The target is ATPase P from the Terrabacteria group, possibly a single domain of the protein.

Target sequence: MLTIEIPGRFTLNLSYLVMDYNGTVAVDGKLLPGVKELLEELSKNLKIYVLTRDTFGKVKEELSLLPYVEVVIVGDPGAPEKLEFIKKLGAEKTVAIGNGYNDRLMLKEAALGILVIEEEGASIEALLNADIVVKSPLDALKLLTNNDRMVATLRC

The site combines helix, strand and loop, offering hydrophobic side chains, charged groups and exposed backbone. The binder is a helical, 80-residue minibinder.

Starting sequence: SRDDREFLAELRRLERRAGRIVAAGPDDDSQYLRLLVDANFLRKRFRGKLSPATRRRYERFDAAFIRAFYRARRERAARS

Predicted complex (target, then binder):
Amino acid sequence: MLTIEIPGRFTLNLSYLVMDYNGTVAVDGKLLPGVKELLEELSKNLKIYVLTRDTFGKVKEELSLLPYVEVVIVGDPGAPEKLEFIKKLGAEKTVAIGNGYNDRLMLKEAALGILVIEEEGASIEALLNADIVVKSPLDALKLLTNNDRMVATLRC
Amino acid sequence: SRDDREFLAELRRLERRAGRIVAAGPDDDSQYLRLLVDANFLRKRFRGKLSPATRRRYERFDAAFIRAFYRARRERAARS
């Protein structure tokens, strides 16, 4: 369990990390450099799920060196299926990371929703439902490994 | 209930802040987005703890403020 305490506002007690694969932790189907190490650190306190539409098993193969990550296949429409998945886990114990319009429902419902965007072109609906916005997938994961930085970010 | 009373006290603070933002008519989205984030965090803190009536009051506020946000964006775009 990962605990984040924001003095005077709230406390988050997180058990689950749920994230979209492409555009969140991977580009062109490959994990970004540094992601493996960050996920290994986070797996000490969080159960990690990666959501994908890849029915051919390419994502599961790419993540085969990360046995602590569970790959979950989601279909169409993606946003409601992602939402239902985190509700089954316990949305109040879940941090969700996504990058687009199809993540908007899970980002809103999760205890902590982190939106990854590269430019100002993000969906307004995703921005309205996110709790934190970062410009890099690595930054989202680093925030979860750094309690002081997370507290400073949420205080603002 | 106690949860309803606590929530409504916080919601009233957000409602007053929302009124100030709309009246001020800021030139960018930042105050609108920050309030929406704070409102959503308030909702999450009381998940499963509110009466249906209290939830409906929150939903009416959220919808109304989102409409004000989009109106402000349209008005700014028309001035450019």

All structures here are predicted, and each verdict on binding comes from scoring their interfaces, not from experiment. Every design is made from the best so far, the incumbent, and compared with it.

## Design 1: Y70→R

Binder Y70 lies on helix 3, with unknown contacts because the starting design cannot be placed reliably on the target. The substitution is superior by the score and becomes the incumbent. R70 forms a salt bridge with target E125, which may help settle the binder's orientation.

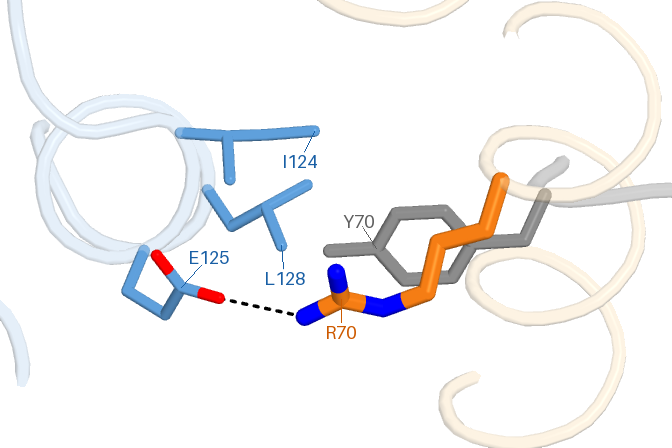
Y70→R near target I124, E125 and L128, with the old side chain gray, the new one orange and target residues blue. In every panel, a dashed line is a polar contact in that particular model; the text goes by what most predictions agree on, which may be fewer bonds.

## Design 2: F41→R/R45→E/I66→L

On binder helix 2, F41 rests against target F10, L112, D131 and L154, and R45 against F10; on helix 3, I66 meets target L128. This design scores as inferior and is dropped. Its placement is uncertain. Putting arginine into a largely hydrophobic patch is a plausible cause, but the three substitutions cannot be separated.

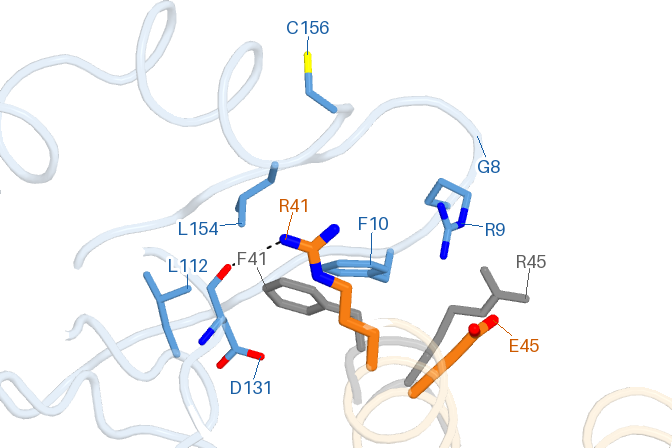
F41→R/R45→E with target R9, F10, L112, D131 and L154.

## Design 3: R43→K

Binder R43, on helix 2, lies against target K108 and hydrogen-bonds to its backbone. Lysine is inferior by the score, and no dependable complex emerges. Positive charge alone apparently cannot replace arginine here.

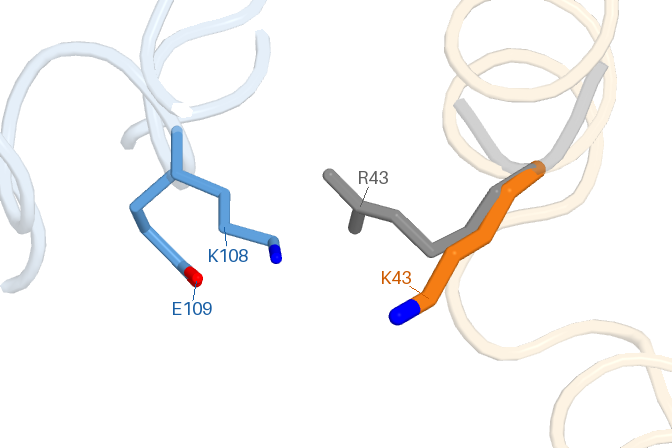
R43→K beside target K108 and E109.

## Design 4: R43→Y

Tyrosine now replaces the same arginine opposite target K108. The result is again inferior to the incumbent, with the docking unresolved. A bulky ring bearing a hydroxyl seems no substitute for the guanidinium group.

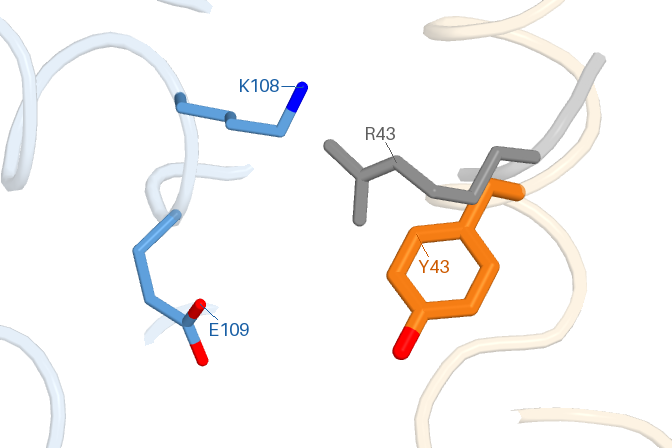
R43→Y beside target K108 and E109.

## Design 5: R43→S

Serine puts a small polar group where binder R43 reaches target K108. By the score it too is inferior, and the binder has no reliable position. All three replacements suggest that arginine's reach and hydrogen-bonding geometry matter in this incumbent, so R43 stays.

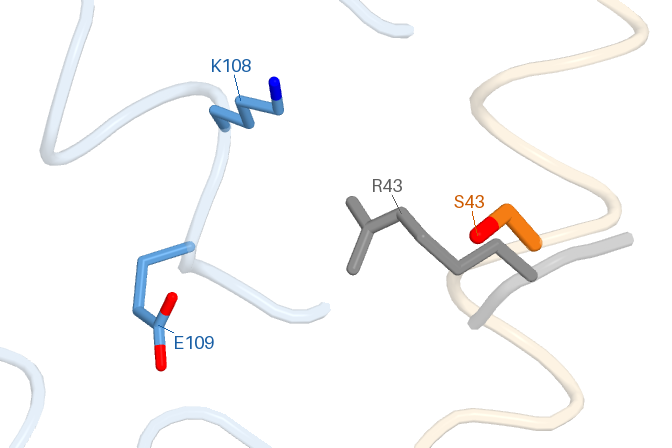
R43→S beside target K108 and E109.

## Design 6: V37→H/R45→E

On binder helix 2, V37 contacts target D131 and R45 contacts F10. The pair proves superior and is carried forward. H37 hydrogen-bonds to the backbone of target L127 and sits against A130, D131 and V133. E45 keeps F10 and forms a salt bridge with target R9, while binder F41 gains target I6 and L12. Either the backbone bond or the complementary charge could be responsible.

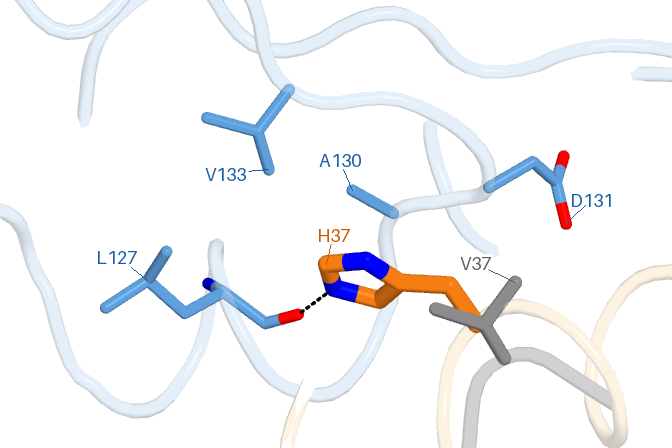
V37→H among target L127, A130, D131 and V133.

## Design 7: F41→L

Binder F41 now lies against target I6, F10, L12 and L154. Leucine is superior by the score and joins the incumbent. It touches target F10 and D131. A smaller hydrophobic side chain may let helix 2 seat better, though the contacts alone do not explain the gain.

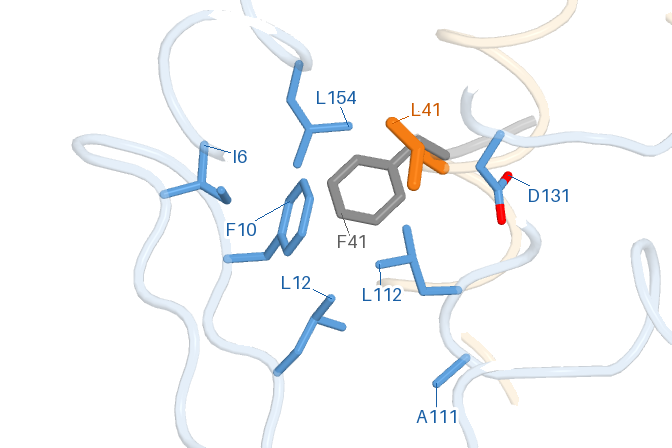
F41→L with target I6, F10, L12, D131 and L154.

## Design 8: R47→K

From a binder loop, R47 makes both a salt bridge and a backbone hydrogen bond with target E109. The score rates lysine far inferior. The salt bridge survives, but the backbone bond goes, as does that from binder R43 to target K108. Arginine's branched head probably serves side chain and backbone together in a way lysine cannot.

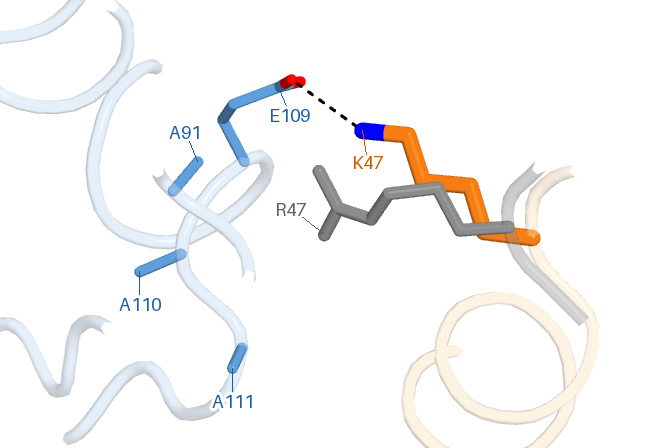
R47→K near target E109, A110 and A111.

## Design 9: F46→L/F69→S

Binder F46, on helix 2, has no persistent target contact, whereas F69, on helix 3, covers target I124 and L128. This combination is far inferior and cannot be docked with confidence. Serine may strip away hydrophobic contact, leucine may disturb the binder's own packing, or both.

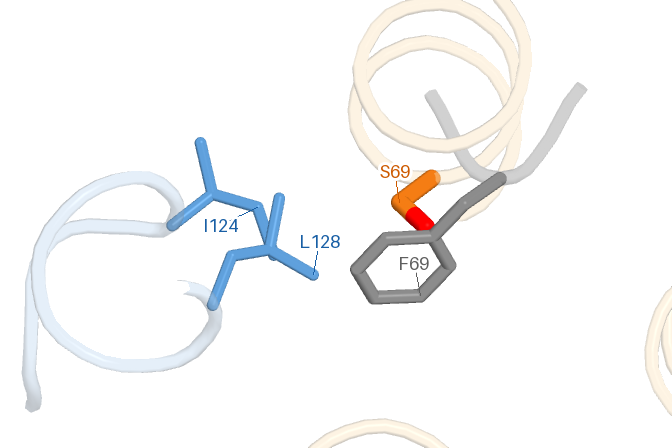
F69→S opposite target I124 and L128.

## Design 10: R34→A/H37→R

On binder helix 2, R34 grazes target C156, while H37 bonds to the L127 backbone and contacts A130 and D131. The design comes out far inferior by the score. A34 makes no lasting contact and R37 retains only D131, although binder L36 gains target L128. Losing histidine's backbone bond is a likely cost, but it is not tested alone.

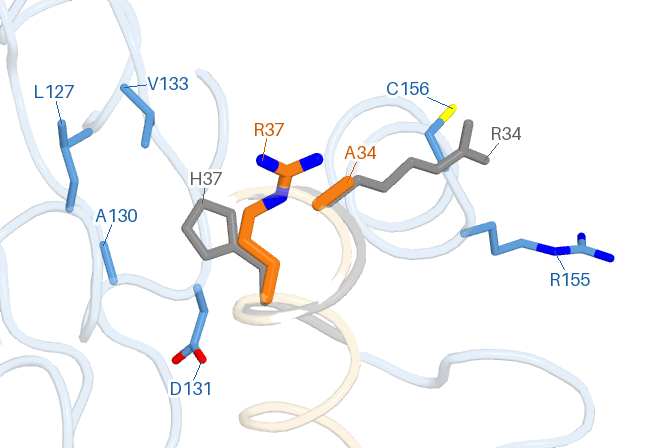
R34→A/H37→R with target L127, A130, D131 and C156.

## Design 11: E45→D

In the incumbent's model, binder E45 leans on target F10. Aspartate, one methylene shorter, is inferior. It still touches F10, so the contacts give no clear explanation; poorer reach toward target R9 is one possibility.

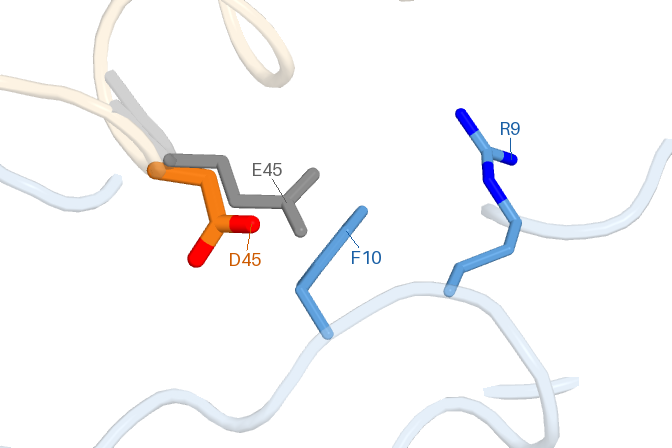
E45→D beside target R9 and F10.

## Design 12: N40→M

Binder N40, on helix 2, hydrogen-bonds to the backbone of target L128 and A130. With methionine the design is far inferior and loses its defined placement. A thioether cannot reproduce the amide's bonds, which probably anchor the helix.

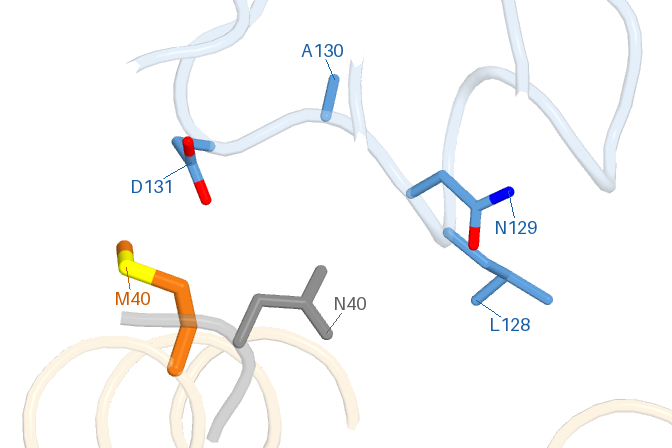
N40→M against target L128, N129, A130 and D131.

## Design 13: R34→V

Binder R34, which only brushes target C156, is now replaced alone. The score is essentially unchanged, and the incumbent stays. Valine makes the same marginal contact, while binder K44 loses target A111. This tolerance hints that H37→R is the costlier part of design 10, although valine is not alanine.

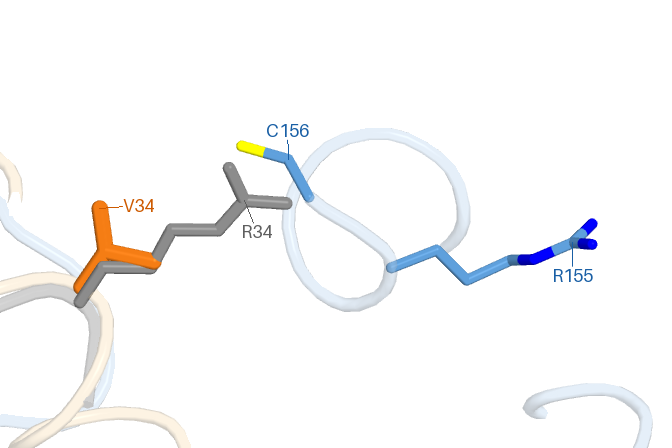
R34→V near target R155 and C156.

## Design 14: F46→V

Valine replaces binder F46, which has no regular partner on the target. By the score, the result is far inferior. Valine has no such partner either, so interface contacts do not explain the drop. The ring may support the binder's fold, which would also fit design 9.

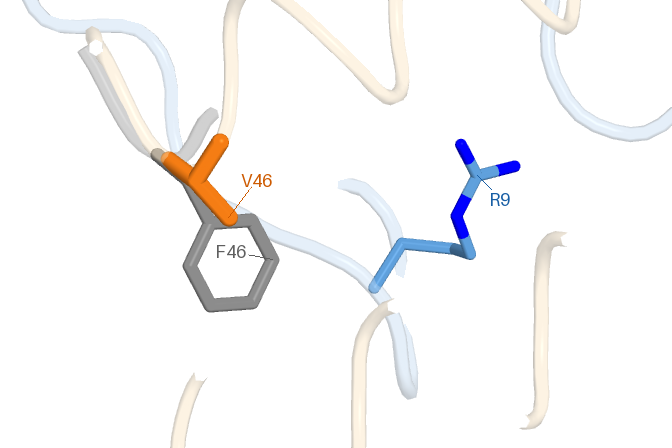
F46→V with target R9.

## Design 15: R73→I

Binder R73, on helix 3, lies along target I124. Isoleucine turns out far inferior and scarcely reaches that residue. Arginine's long, flexible chain probably spans a gap that a short, branched one cannot, however hydrophobic.

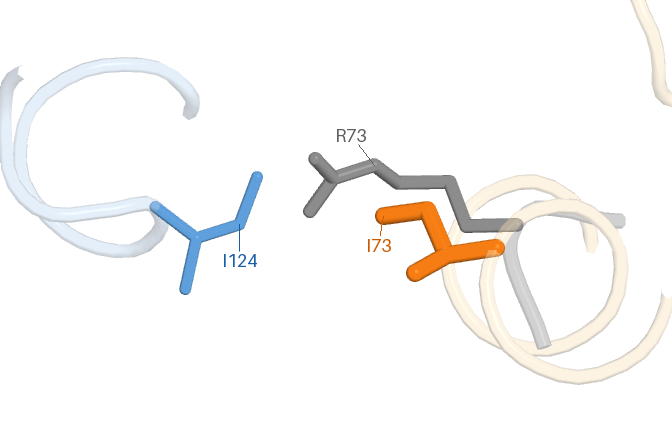
R73→I opposite target I124.

## Design 16: D62→R

Binder D62 sits on helix 3 without consistently touching the target. The charge reversal is superior by the score and is kept. R62 hydrogen-bonds to target N129 and the L128 backbone. These bonds seem to outweigh the nearby positive charge of target K108, along with the loss of binder R43's bond to K108 and binder K44's packing against target A110 and A111.

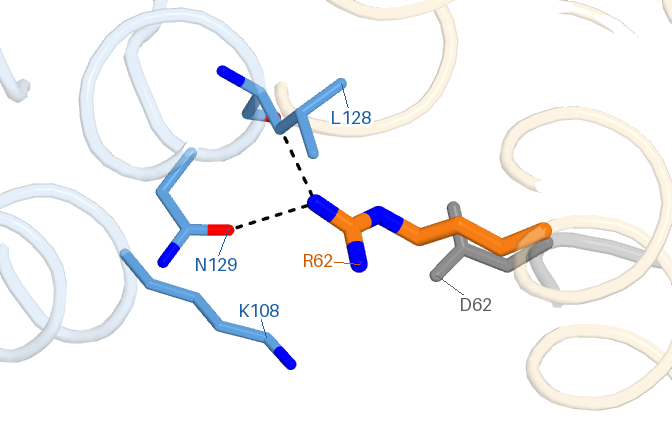
D62→R near target K108, L128 and N129.

## Design 17: D38→Y/E45→L/I66→W

Binder D38, on helix 2, has no stable target contact; E45 pairs with target R9 and touches F10, and I66 meets target L128. Together the substitutions are inferior to the incumbent.

Y38 bonds to target R9 and touches C156, L45 contacts F10 and L12, and W66 covers I124 and L128. Binder E10 gains a salt bridge to R9, and binder L41 gains F10 packing and a backbone hydrogen bond with D131. However, position 45 loses its salt bridge, and binder F69 and R73 lose their packing on the target. Tryptophan may displace its neighbors, though its effect is not isolated.

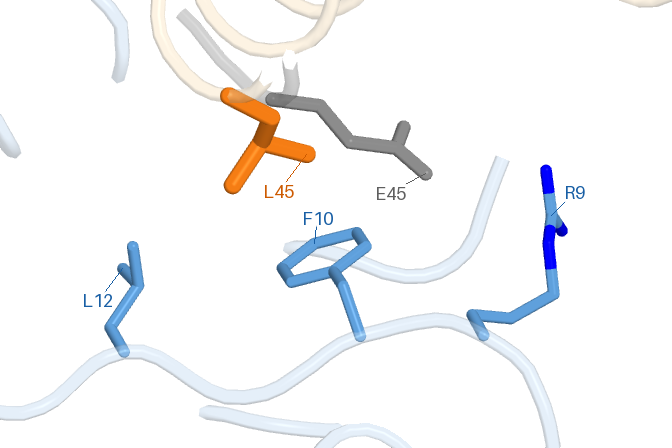
E45→L with target R9, F10 and L12.

## Design 18: L36→F/N40→H/R70→M

On helix 2, binder L36 contacts target L128 and N40 bonds to the L128 and A130 backbone; binder R70 now only skims target I124, E125 and L128. The score marks this design far inferior, and no trustworthy arrangement is found. Loss of the N40 amide would fit design 12, but the other substitutions may contribute.

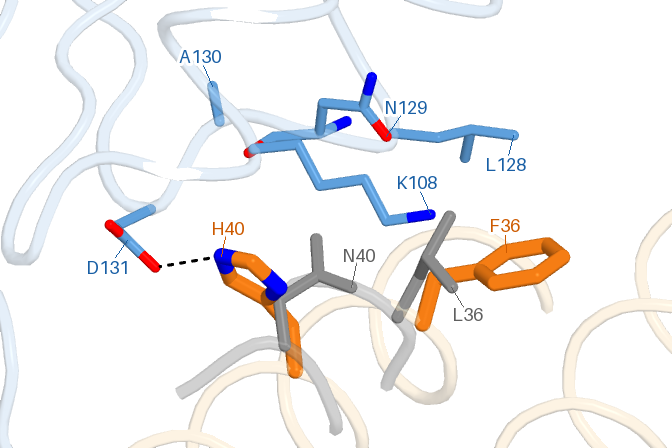
L36→F/N40→H near target K108, L128, N129, A130 and D131.

## Design 19: L35→A/A68→S/F69→I

Binder L35, on helix 2, and A68, on helix 3, make no sustained target contact, while F69 rests on target I124 and L128. This design is superior by the score and becomes the incumbent. A35 and S68 remain off the interface, and I69 keeps only L128. The contacts do not account for the gain; a better fit between the helices is possible, but no single substitution can be credited.

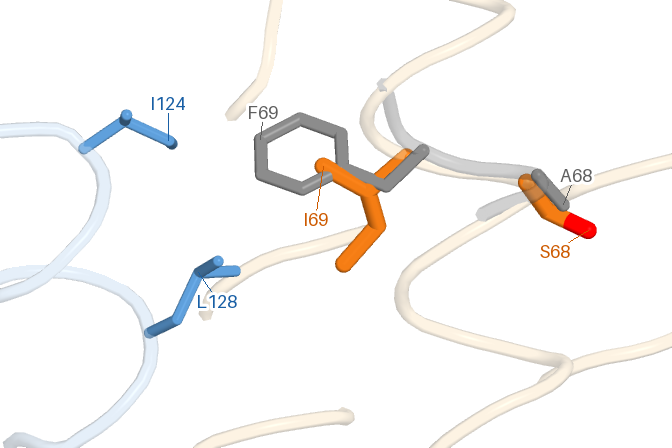
A68→S/F69→I with target I124 and L128.

## The resulting binder

Design 19 is the overall best, far superior to the start by the score and with a confidently predicted interface. It carries L35→A/V37→H/F41→L/R45→E/D62→R/A68→S/F69→I/Y70→R.

Final sequence: SRDDREFLAELRRLERRAGRIVAAGPDDDSQYLRALHDANLLRKEFRGKLSPATRRRYERFRAAFIRSIRRARRERAARS

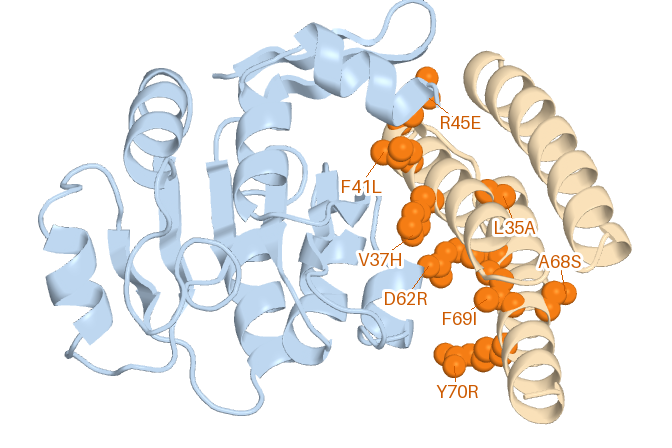
The final complex, with the target pale blue, the binder pale orange and side chains that differ from the start as orange spheres.

## What the target wants

The predictions favor polar side chains that bond to the target's exposed backbone. Binder H37, N40 and R62 serve the stretch from target L127 to A130, while K44 and R47 serve L107 to A110. Complementary charges accompany them: binder K44 with target D131, E45 with R9, and R47 with E109.

Around these, the models favor moderately sized aliphatic residues: binder L36, I66 and I69 around target L128, L33 on L127, and L41 against L154 and D131. They also prefer a long arginine at binder position 73 to reach target I124, arginine at 43, and phenylalanine at 46 despite its lack of a target partner. R70 helps early, although its salt bridge does not persist.

For predicted binding, avoid replacing the N40 amide, exchanging R43 or R47 for lysine, or shortening E45, F46 or R73. Extra bulk around target L128 is suspect too, though it is tested only alongside other substitutions.